# Mutating a nanobody against an archaeal peroxiredoxin

The target, a thioredoxin-dependent peroxiredoxin from Archaea: MASLLAPGTVAPDFTARDQDGNPVRLEDLRGRPVVLYFYPADDTPGCTREACAFRDRIEAFRSAGALVFGVSTQDEASHREFRDKYALNFPLLADPTKELSRRYNALGLLGVAKRVTYVIGPEGTIRAAFQKVDPKAHEREALRAVAAIQGGTP

The starting nanobody: QVQLQESGGGLVQAGGSLRLSCAASGRTFYGYTFGWFRQAPGTEREFVAAIDWYFDKTYYADSVKGRFTISIDKAKNTVYLQMNSLKPEDTAVYYCAASRSYSDPRDMKYWGQGTQVTVSS

Here is the predicted structure of the unmutated complex.
């Protein structure tokens, strides 16, 4: 299994579409911290808990100037249903070609994304990378890493 | 790069309404702040309103609060300025502007060509 991309690594560039077909290009996000979290599948218990944790704390990410994106290998229609069902308030990126997941060493053996999270600094380098068993730990660790970028205490 | 095109300007009676549109180059602008500015002849360009694309956080100049509303249609990559209760003092060329959000948003990097709004008494 490929290990996570290390902190200090230039985050691989990508262009992906969100649940509404809008293109999202990593290079366009320079100037803000980016939380890019990968998850196996829409509307499953663990992935729902993870997405809802980010949803419920979105104001904390806003206050820290950070943008949150979820990524799975399902298509835009699946993401739209997931977004609508749980009132998610951040974009979900479709990766049906699996290339985004592969570039981030986040593609699992079954062709779905692993549950891994990257925090990318405003300069475009990886500042934190983690893979936690607890789906809710991803929101907490991502926010801690974003706070560290601003020089604040966790 | 980023291209912005305003539309919706024109002549309107005092007390009337206009809606300005700003079409961005067909991409998603997560990470950007968009703004409207205006400039009357012989004056400096002044801030009117701004909106953060991702969070929908809005900001208004005191002179337009309660009368103007900035909004986004993210699916159409379009920013709007709904102008109600217009006054002759609102007569100006209105410009759409954009900047990346982690730089000073008052230092807008990208500008449209402007659209004329004229409010007659």
């Amino acid at each position: 299994m490929a290990s996570l991309l290390a902190p200090g690594t230039v985050a691989p560039d990508f262009t992906a579409r969100d649940q509404d077909g809008n293109p999202v290009r990593l290079e366009d996000l320079r100037g803000r911290p980016v939380v890019l979290y990968f998850y196996p599948a829409d509307d499953t218990p663990g992935c729902t808990r993870e997405a809802c944790a980010f949803r419920d704390r979105i104001e904390a990410f806003r206050s820290a100037g950070a943008l949150v994106f979820g990524v799975s290998t399902q298509d835009e229609a699946s993401h739209r249903e997931f977004r609508d069902k749980y009132a998610l308030n951040f974009p979900l990126l479709a990766d049906p070609t699996k290339e985004l997941s592969r570039r981030y060493n986040a593609l699992g053996l079954l062709g779905v994304a692993k549950r891994v999270t990257y925090v990318i600094g405003p300069e475009g380098t990886i500042r934190a990378a983690f893979q936690k068993v607890d789906p809710k730990a991803h929101e907490r660790e991502a926010l801690r890493a974003v706070a560290a970028i601003q020089g604040g205490t966790p | 790069q980023v291209q912005l095109q305003e539309s919706g300007g024109g002549l309107v009676q005092a007390g009337g309404s206009l809606r300005l549109s700003c079409a961005a180059s067909g991409r998603t602008f997560y990470g950007y702040t968009f703004g409207w500015f205006r400039q009357a002849p012989g004056t400096e360009r002044e801030f009117v309103a701004a909106i953060d694309w991702y969070f929908d956080k809005t900001y208004y100049a005191d002179s337009v609060k309660g009368r103007f509303t900035i909004s986004i249609d993210k699916a159409k990559n379009t920013v709007y300025l709904q102008m109600n209760s217009l006054k002759p003092e609102d007569t100006a060329v209105y410009y759409c502007a954009a900047s990346r959000s982690y730089s000073d948003p008052r230092d807008m990097k990208y500008w449209g060509q402007g659209t004329q709004v004229t409010v007659s008494s």

The target site spans strand residues D18, N22 to R25 and L67 to F69, helical stretches around D28 and R62, and loops carrying R30, R32 and P91. Both chains are numbered sequentially, without antibody numbering conventions. All structures and binding effects here are computed predictions rather than measurements. Each candidate is built on, and compared with, the current lead, initially the starting nanobody.

## Candidate 1: Y102L

In the binder's CDR3, Y102 rests against target G31 and R32. What happens when leucine replaces it?

Prediction: The mutation is predicted to be tolerated, with no real change, and the lead stays. L102 keeps no steady target contact, suggesting that the ring's packing contributes little here.

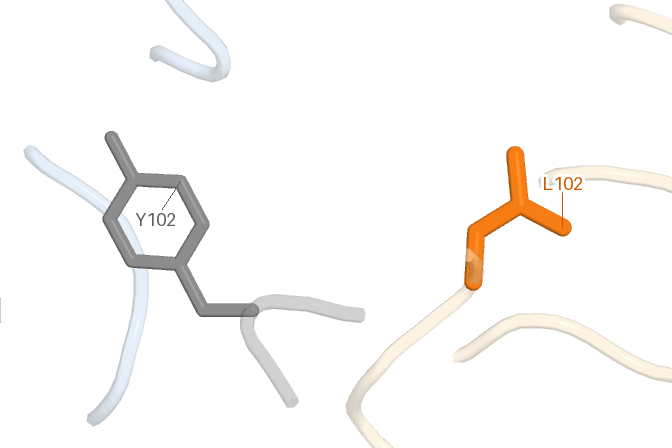
Y102L with the old binder overlaid on the new pose, old side chain gray and new orange; target residues, blue in close-ups, are too distant to appear. The close-ups each come from a single predicted structure, whose polar contacts are dashed; the description keeps to bonds found in a majority of the models.

## Candidate 2: Y30L

Y30 in CDR1 hydrogen-bonds to target D18 and lies against V24, F69 and P91. Can leucine take its place?

Prediction: The candidate is predicted to bind more weakly and is dropped. Its pose is uncertain, but leucine lacks both a hydroxyl for target D18 and a broad ring for the nonpolar patch, so either loss could matter.

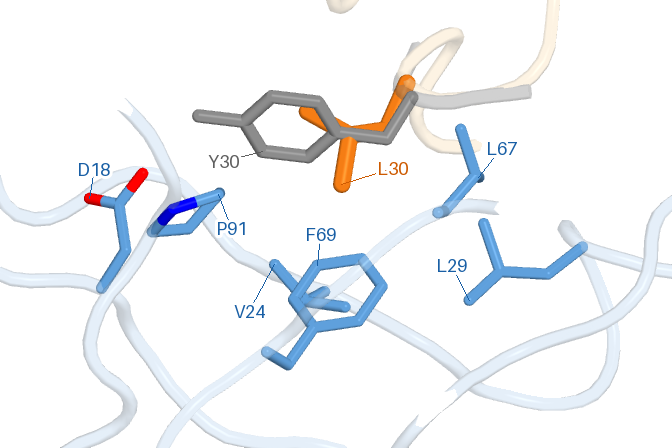
Y30L beside target D18, V24, F69 and P91.

## Candidate 3: R27N+Y54E

CDR1's R27 only grazes target D28. CDR2's Y54 contacts target L67 and P91 and hydrogen-bonds to the V68 backbone. How do asparagine and glutamate fare?

Prediction: The pair is computed to be highly unfavorable and is discarded. No reliable pose emerges. A charged glutamate probably suits those nonpolar neighbors poorly, though R27N may share responsibility.

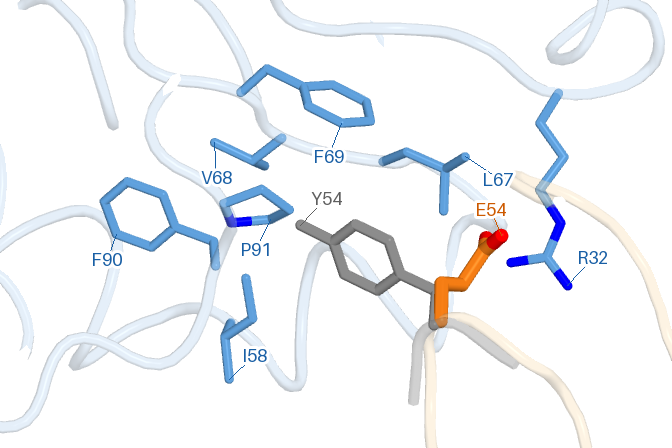
Y54E, overlaid on the earlier design's pose, near target L67, V68 and P91.

## Candidate 4: T28D+R100W

T28 in CDR1 touches target V24, while R100 in CDR3 hydrogen-bonds to the backbone of target D28 and R30. What do an acid and a large aromatic do here?

Prediction: Together they are predicted to be severely damaging, so the lead stands. The model cannot place this binder with confidence. Aspartate might be repelled by target D28, and tryptophan may be too rigid to imitate arginine; the effects cannot be separated.

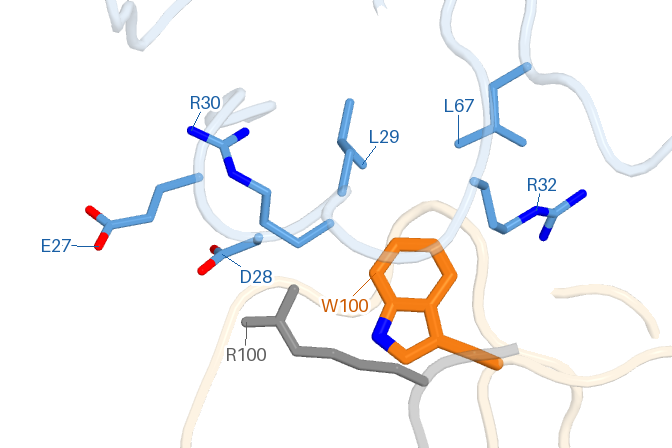
R100W near target D28, R30 and R32.

## Candidate 5: T28M+Y30R

Binder T28 and Y30 both contact target V24, with Y30 also reaching D18, F69 and P91. How does CDR1 respond to two long, flexible side chains?

Prediction: Much weaker binding is predicted, and neither mutation is kept. The pose is unresolved. Arginine could in principle pair with target D18, but may cover the nonpolar patch poorly, and methionine may crowd its neighbors.

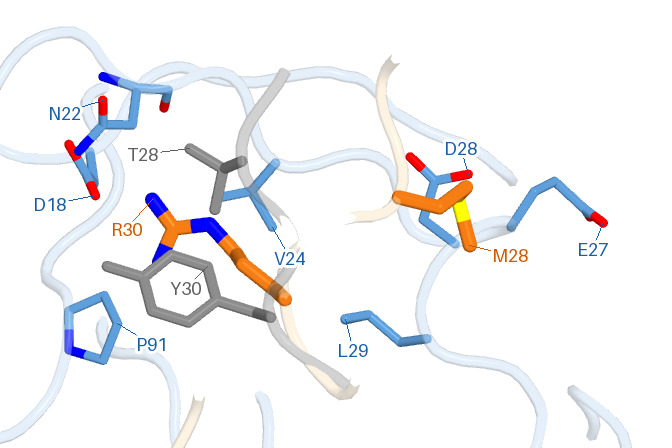
T28M+Y30R, overlaid on the earlier design's pose, near target D18, V24 and P91.

## Candidate 6: R27L+F55I

Binder R27 brushes target D28, and F55 in CDR2 sits against target R62 and L67. Can aliphatic residues serve at both positions?

Prediction: This combination is computed to be unfavorable and is set aside. Without a dependable pose, the cause stays open: isoleucine lacks a flat face to lay against arginine, while leucine removes a positive charge near an aspartate.

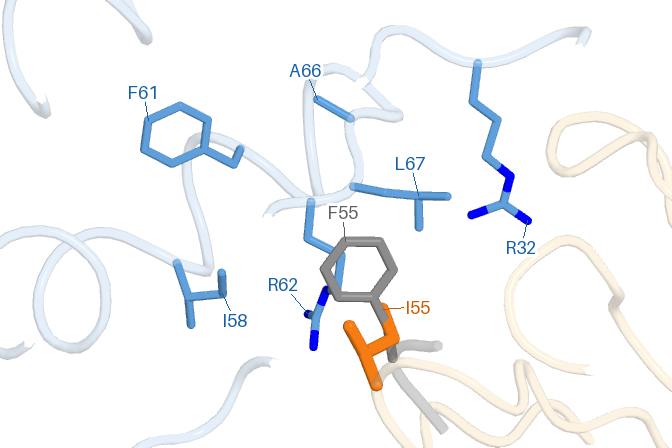
F55I near target I58, R62 and L67.

## Candidate 7: R100K

Binder R100 donates hydrogen bonds to the backbone of target D28 and R30. What follows from keeping the charge in a lysine?

Prediction: R100K is predicted to bind more tightly and becomes the current lead. K100 retains only the bond to target R30, so the contacts do not explain the gain. Its slimmer tip may simply fit more easily.

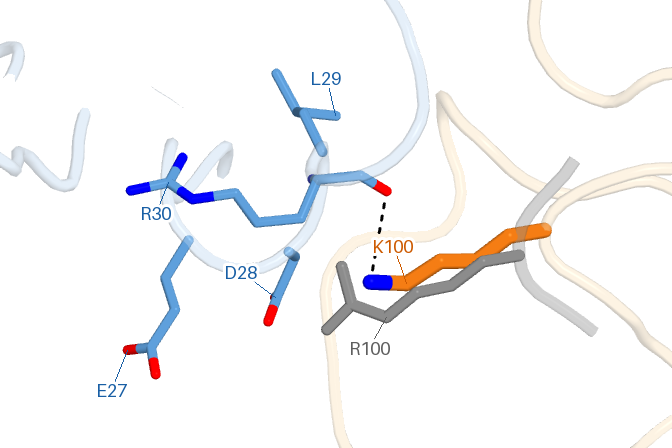
R100K beside target E27, D28, L29 and R30.

## Candidate 8: R27L+Y54L

In the current lead, R27 leans on target D28. Binder Y54 contacts target L67, V68, F90 and P91 and bonds to the V68 backbone. What if both become leucine?

Prediction: The double mutation is predicted to be very damaging and is rejected. No trustworthy pose results. Nonpolar character alone may be insufficient at binder position 54, although losing R27 confounds that reading.

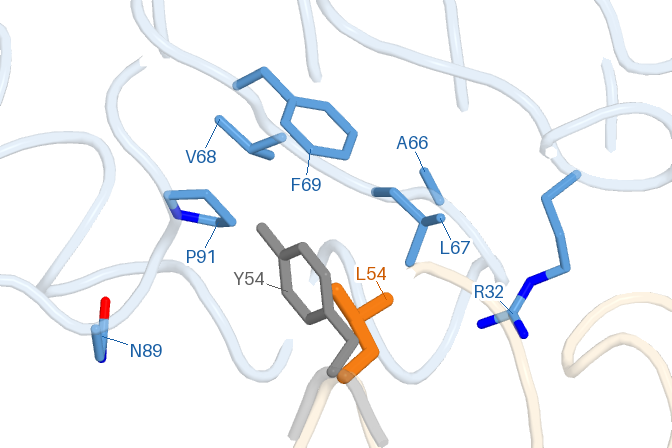
Y54L, overlaid on the earlier design's pose, near target L67, V68, F69 and P91.

## Candidate 9: T28S+K57T

Binder T28 now touches target V24 and D28, hydrogen-bonding to the R25 backbone and, through both side chain and backbone, to D28. K57 in CDR2 has no stable contact. How do smaller hydroxyl-bearing residues compare?

Prediction: The pair is computed to be favorable, and both mutations enter the lead. S28 preserves the hydrogen bonds and adds packing against target P23, while T57 just reaches target R62. Binder Y54 also picks up target F69, and S101 engages target R32. Shedding a methyl may let CDR1 settle closer, or removing lysine may ease repulsion from R62; neither is isolated.

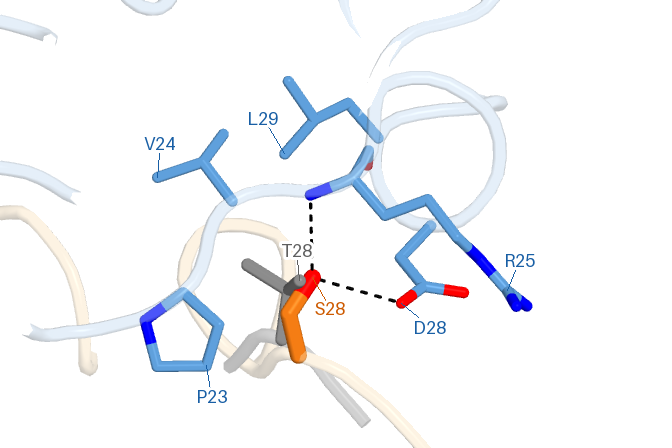
T28S among target P23, V24, R25 and D28.

## Candidate 10: T57L+S101R

Binder T57 skims target R62, and S101 in CDR3 packs against and hydrogen-bonds to target R32. What do larger side chains bring?

Prediction: This candidate is predicted to bind far more weakly, leaving the lead unchanged. L57 packs against target R62, but R101 finds no steady partner. Binder S28 loses hydrogen bonds to target R25 and D28, gaining one to the P23 backbone. Repulsion between R101 and target R32 could be shifting the binder, though L57 may contribute.

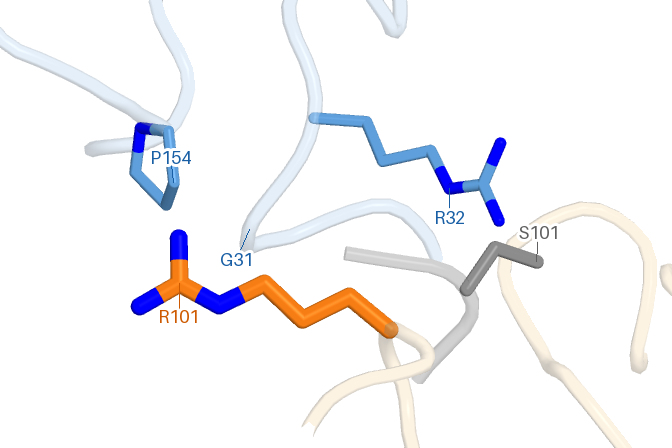
S101R near target G31, R32 and P154.

## Candidate 11: F55Y+S103R

Binder F55 lies against target I58, R62 and L67, whereas S103 in CDR3 makes no lasting contact. What is the effect of adding a hydroxyl and a charge?

Prediction: The changes are predicted to be advantageous, and both are carried forward. Y55 still contacts target I58 and R62, loses L67, and hydrogen-bonds to the backbone of R62 and A66. R103 has no steady partner. Meanwhile, binder S101 releases target R32, and K100 loses a bond to the target D28 backbone. The new hydroxyl is the likelier source of the gain, but an indirect role for R103 remains possible.

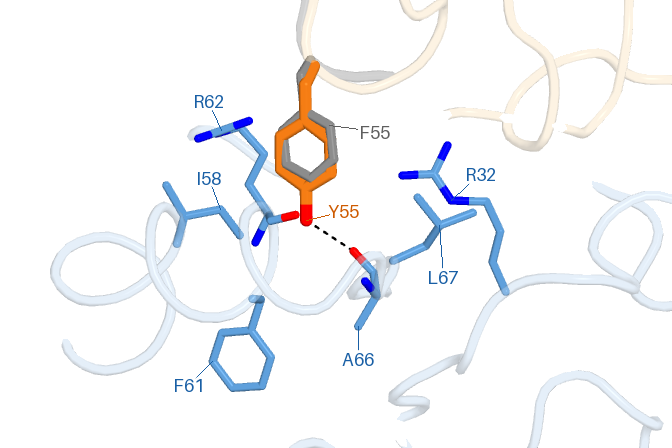
F55Y with target I58, R62, A66 and L67.

## Candidate 12: Y55L

Binder Y55 combines packing against target I58 and R62 with bonds to the R62 and A66 backbone. Can leucine substitute?

Prediction: A large loss of binding is predicted, so tyrosine stays. L55 keeps the packing partners but neither hydrogen bond. Binder Y54 and K100 gain contacts, yet R27 loses a salt bridge to target D28, and S28 slips off target P23 and V24. The ring and hydroxyl together probably help seat the whole binder.

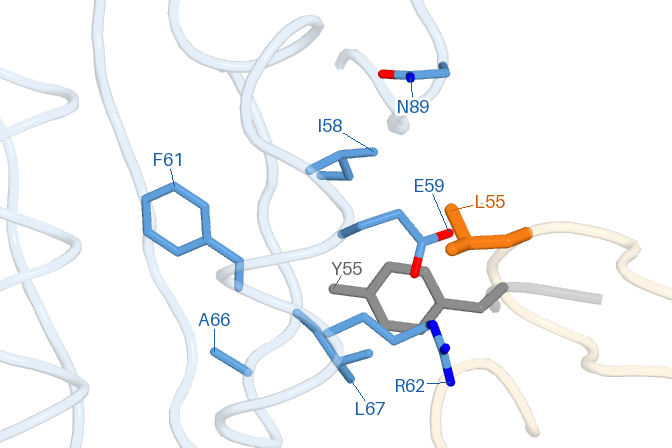
Y55L near target I58, R62 and A66.

## Candidate 13: Y54F

Binder Y54 covers target L67, V68, F69 and P91 and hydrogen-bonds to the V68 backbone. What happens without its hydroxyl?

Prediction: The mutation is computed to be unfavorable and is not adopted. F54 keeps those packing partners and adds target F90, but the hydrogen bond disappears, as does binder S28's contact with target V24. Extra packing apparently cannot replace a bond to the target backbone.

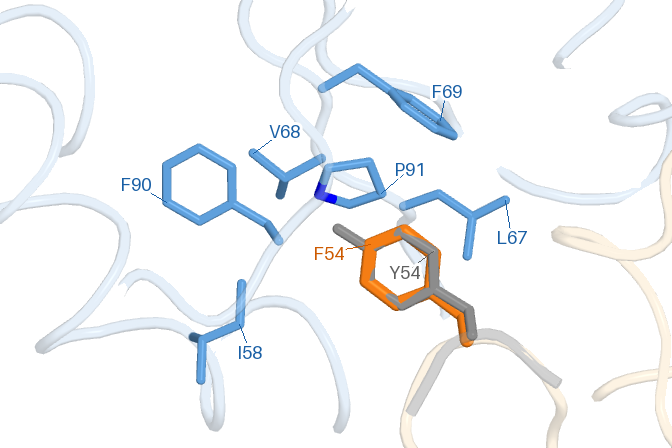
Y54F against target L67, V68, F69, F90 and P91.

## Candidate 14: S28I+Y102W

Binder S28 touches target P23 and V24 and hydrogen-bonds to R25 and D28. Binder Y102 rests on target R32 and G65. How does greater nonpolar bulk fare?

Prediction: The pair is predicted to be strongly damaging, and the lead holds. I28 retains only target P23, and binder Y55 loses its bond to the target R62 backbone. W102 adds target A64 and binder Y30 adds target N22. Losing serine's hydrogen bonds is the likelier cause, though tryptophan is not tested alone.

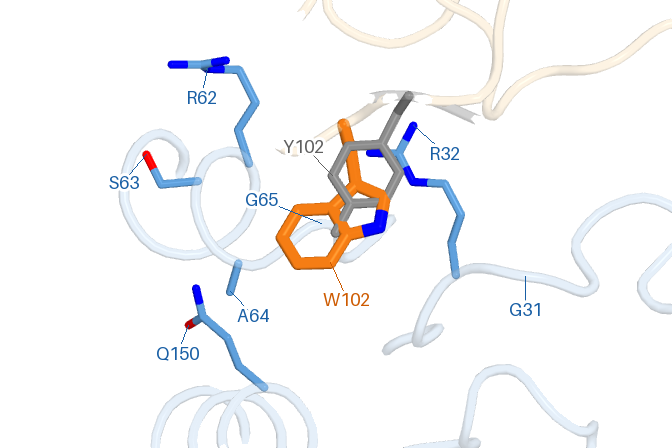
Y102W near target R32, A64 and G65.

## Candidate 15: Y55L+Y102S

Binder Y55 packs against target I58 and R62 and bonds to the R62 and A66 backbone; Y102 contacts target R32 and G65. What results from replacing both rings?

Prediction: The candidate is predicted to bind much more weakly and is not kept. L55 touches only target R62, and S102 has no steady contact. Y55L alone gives a large predicted loss, so this says little about serine.

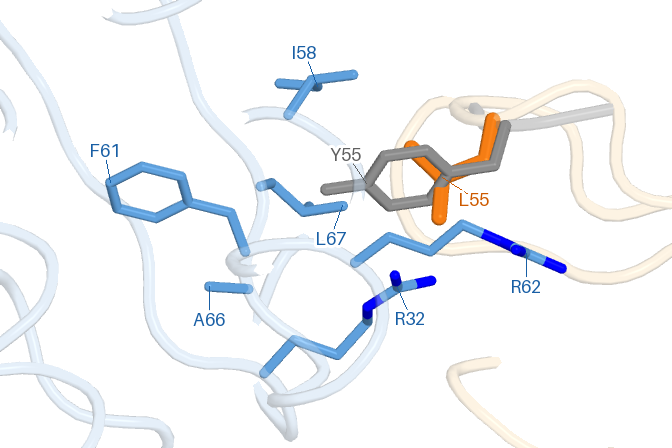
Y55L beside target I58, R62, A66 and L67.

## The resulting design

Candidate 11, carrying T28S+F55Y+K57T+R100K+S103R, is the best overall. It has a confidently modelled interface and is predicted to bind far more tightly than the starting nanobody.

Its sequence: QVQLQESGGGLVQAGGSLRLSCAASGRSFYGYTFGWFRQAPGTEREFVAAIDWYYDTTYYADSVKGRFTISIDKAKNTVYLQMNSLKPEDTAVYYCAASKSYRDPRDMKYWGQGTQVTVSS

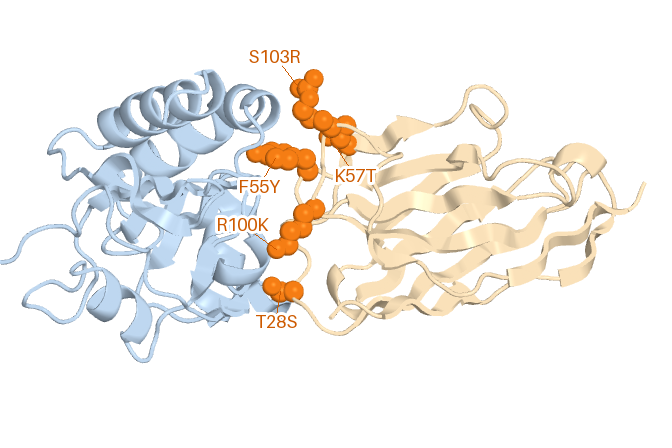
The final complex, with the target pale blue, the binder pale orange and side chains differing from the start as orange spheres.

## What this target wants

The predictions favor tyrosines at binder positions 30, 54 and 55, each combining ring packing with hydrogen bonding. Y30 joins target D18 to the V24, F69 and P91 patch. Y54 bonds to the target V68 backbone, and Y55 to the backbone of target R62 and A66. Leucine at 30 or 55, or even phenylalanine at 54, weakens predicted binding.

At binder position 28, they favor a small hydroxyl-bearing residue that can bond to target R25 and D28. Lysine is preferred to arginine at 100. Binder R27 and D52 form salt bridges with target D28 and R32, respectively, though neither is tested alone. Position 102 appears more forgiving, accepting leucine in the starting design.

On the less certain evidence of paired mutations, avoid bulk or negative charge at binder position 28, nonaromatic residues at 54, and arginine at 101, next to target R32.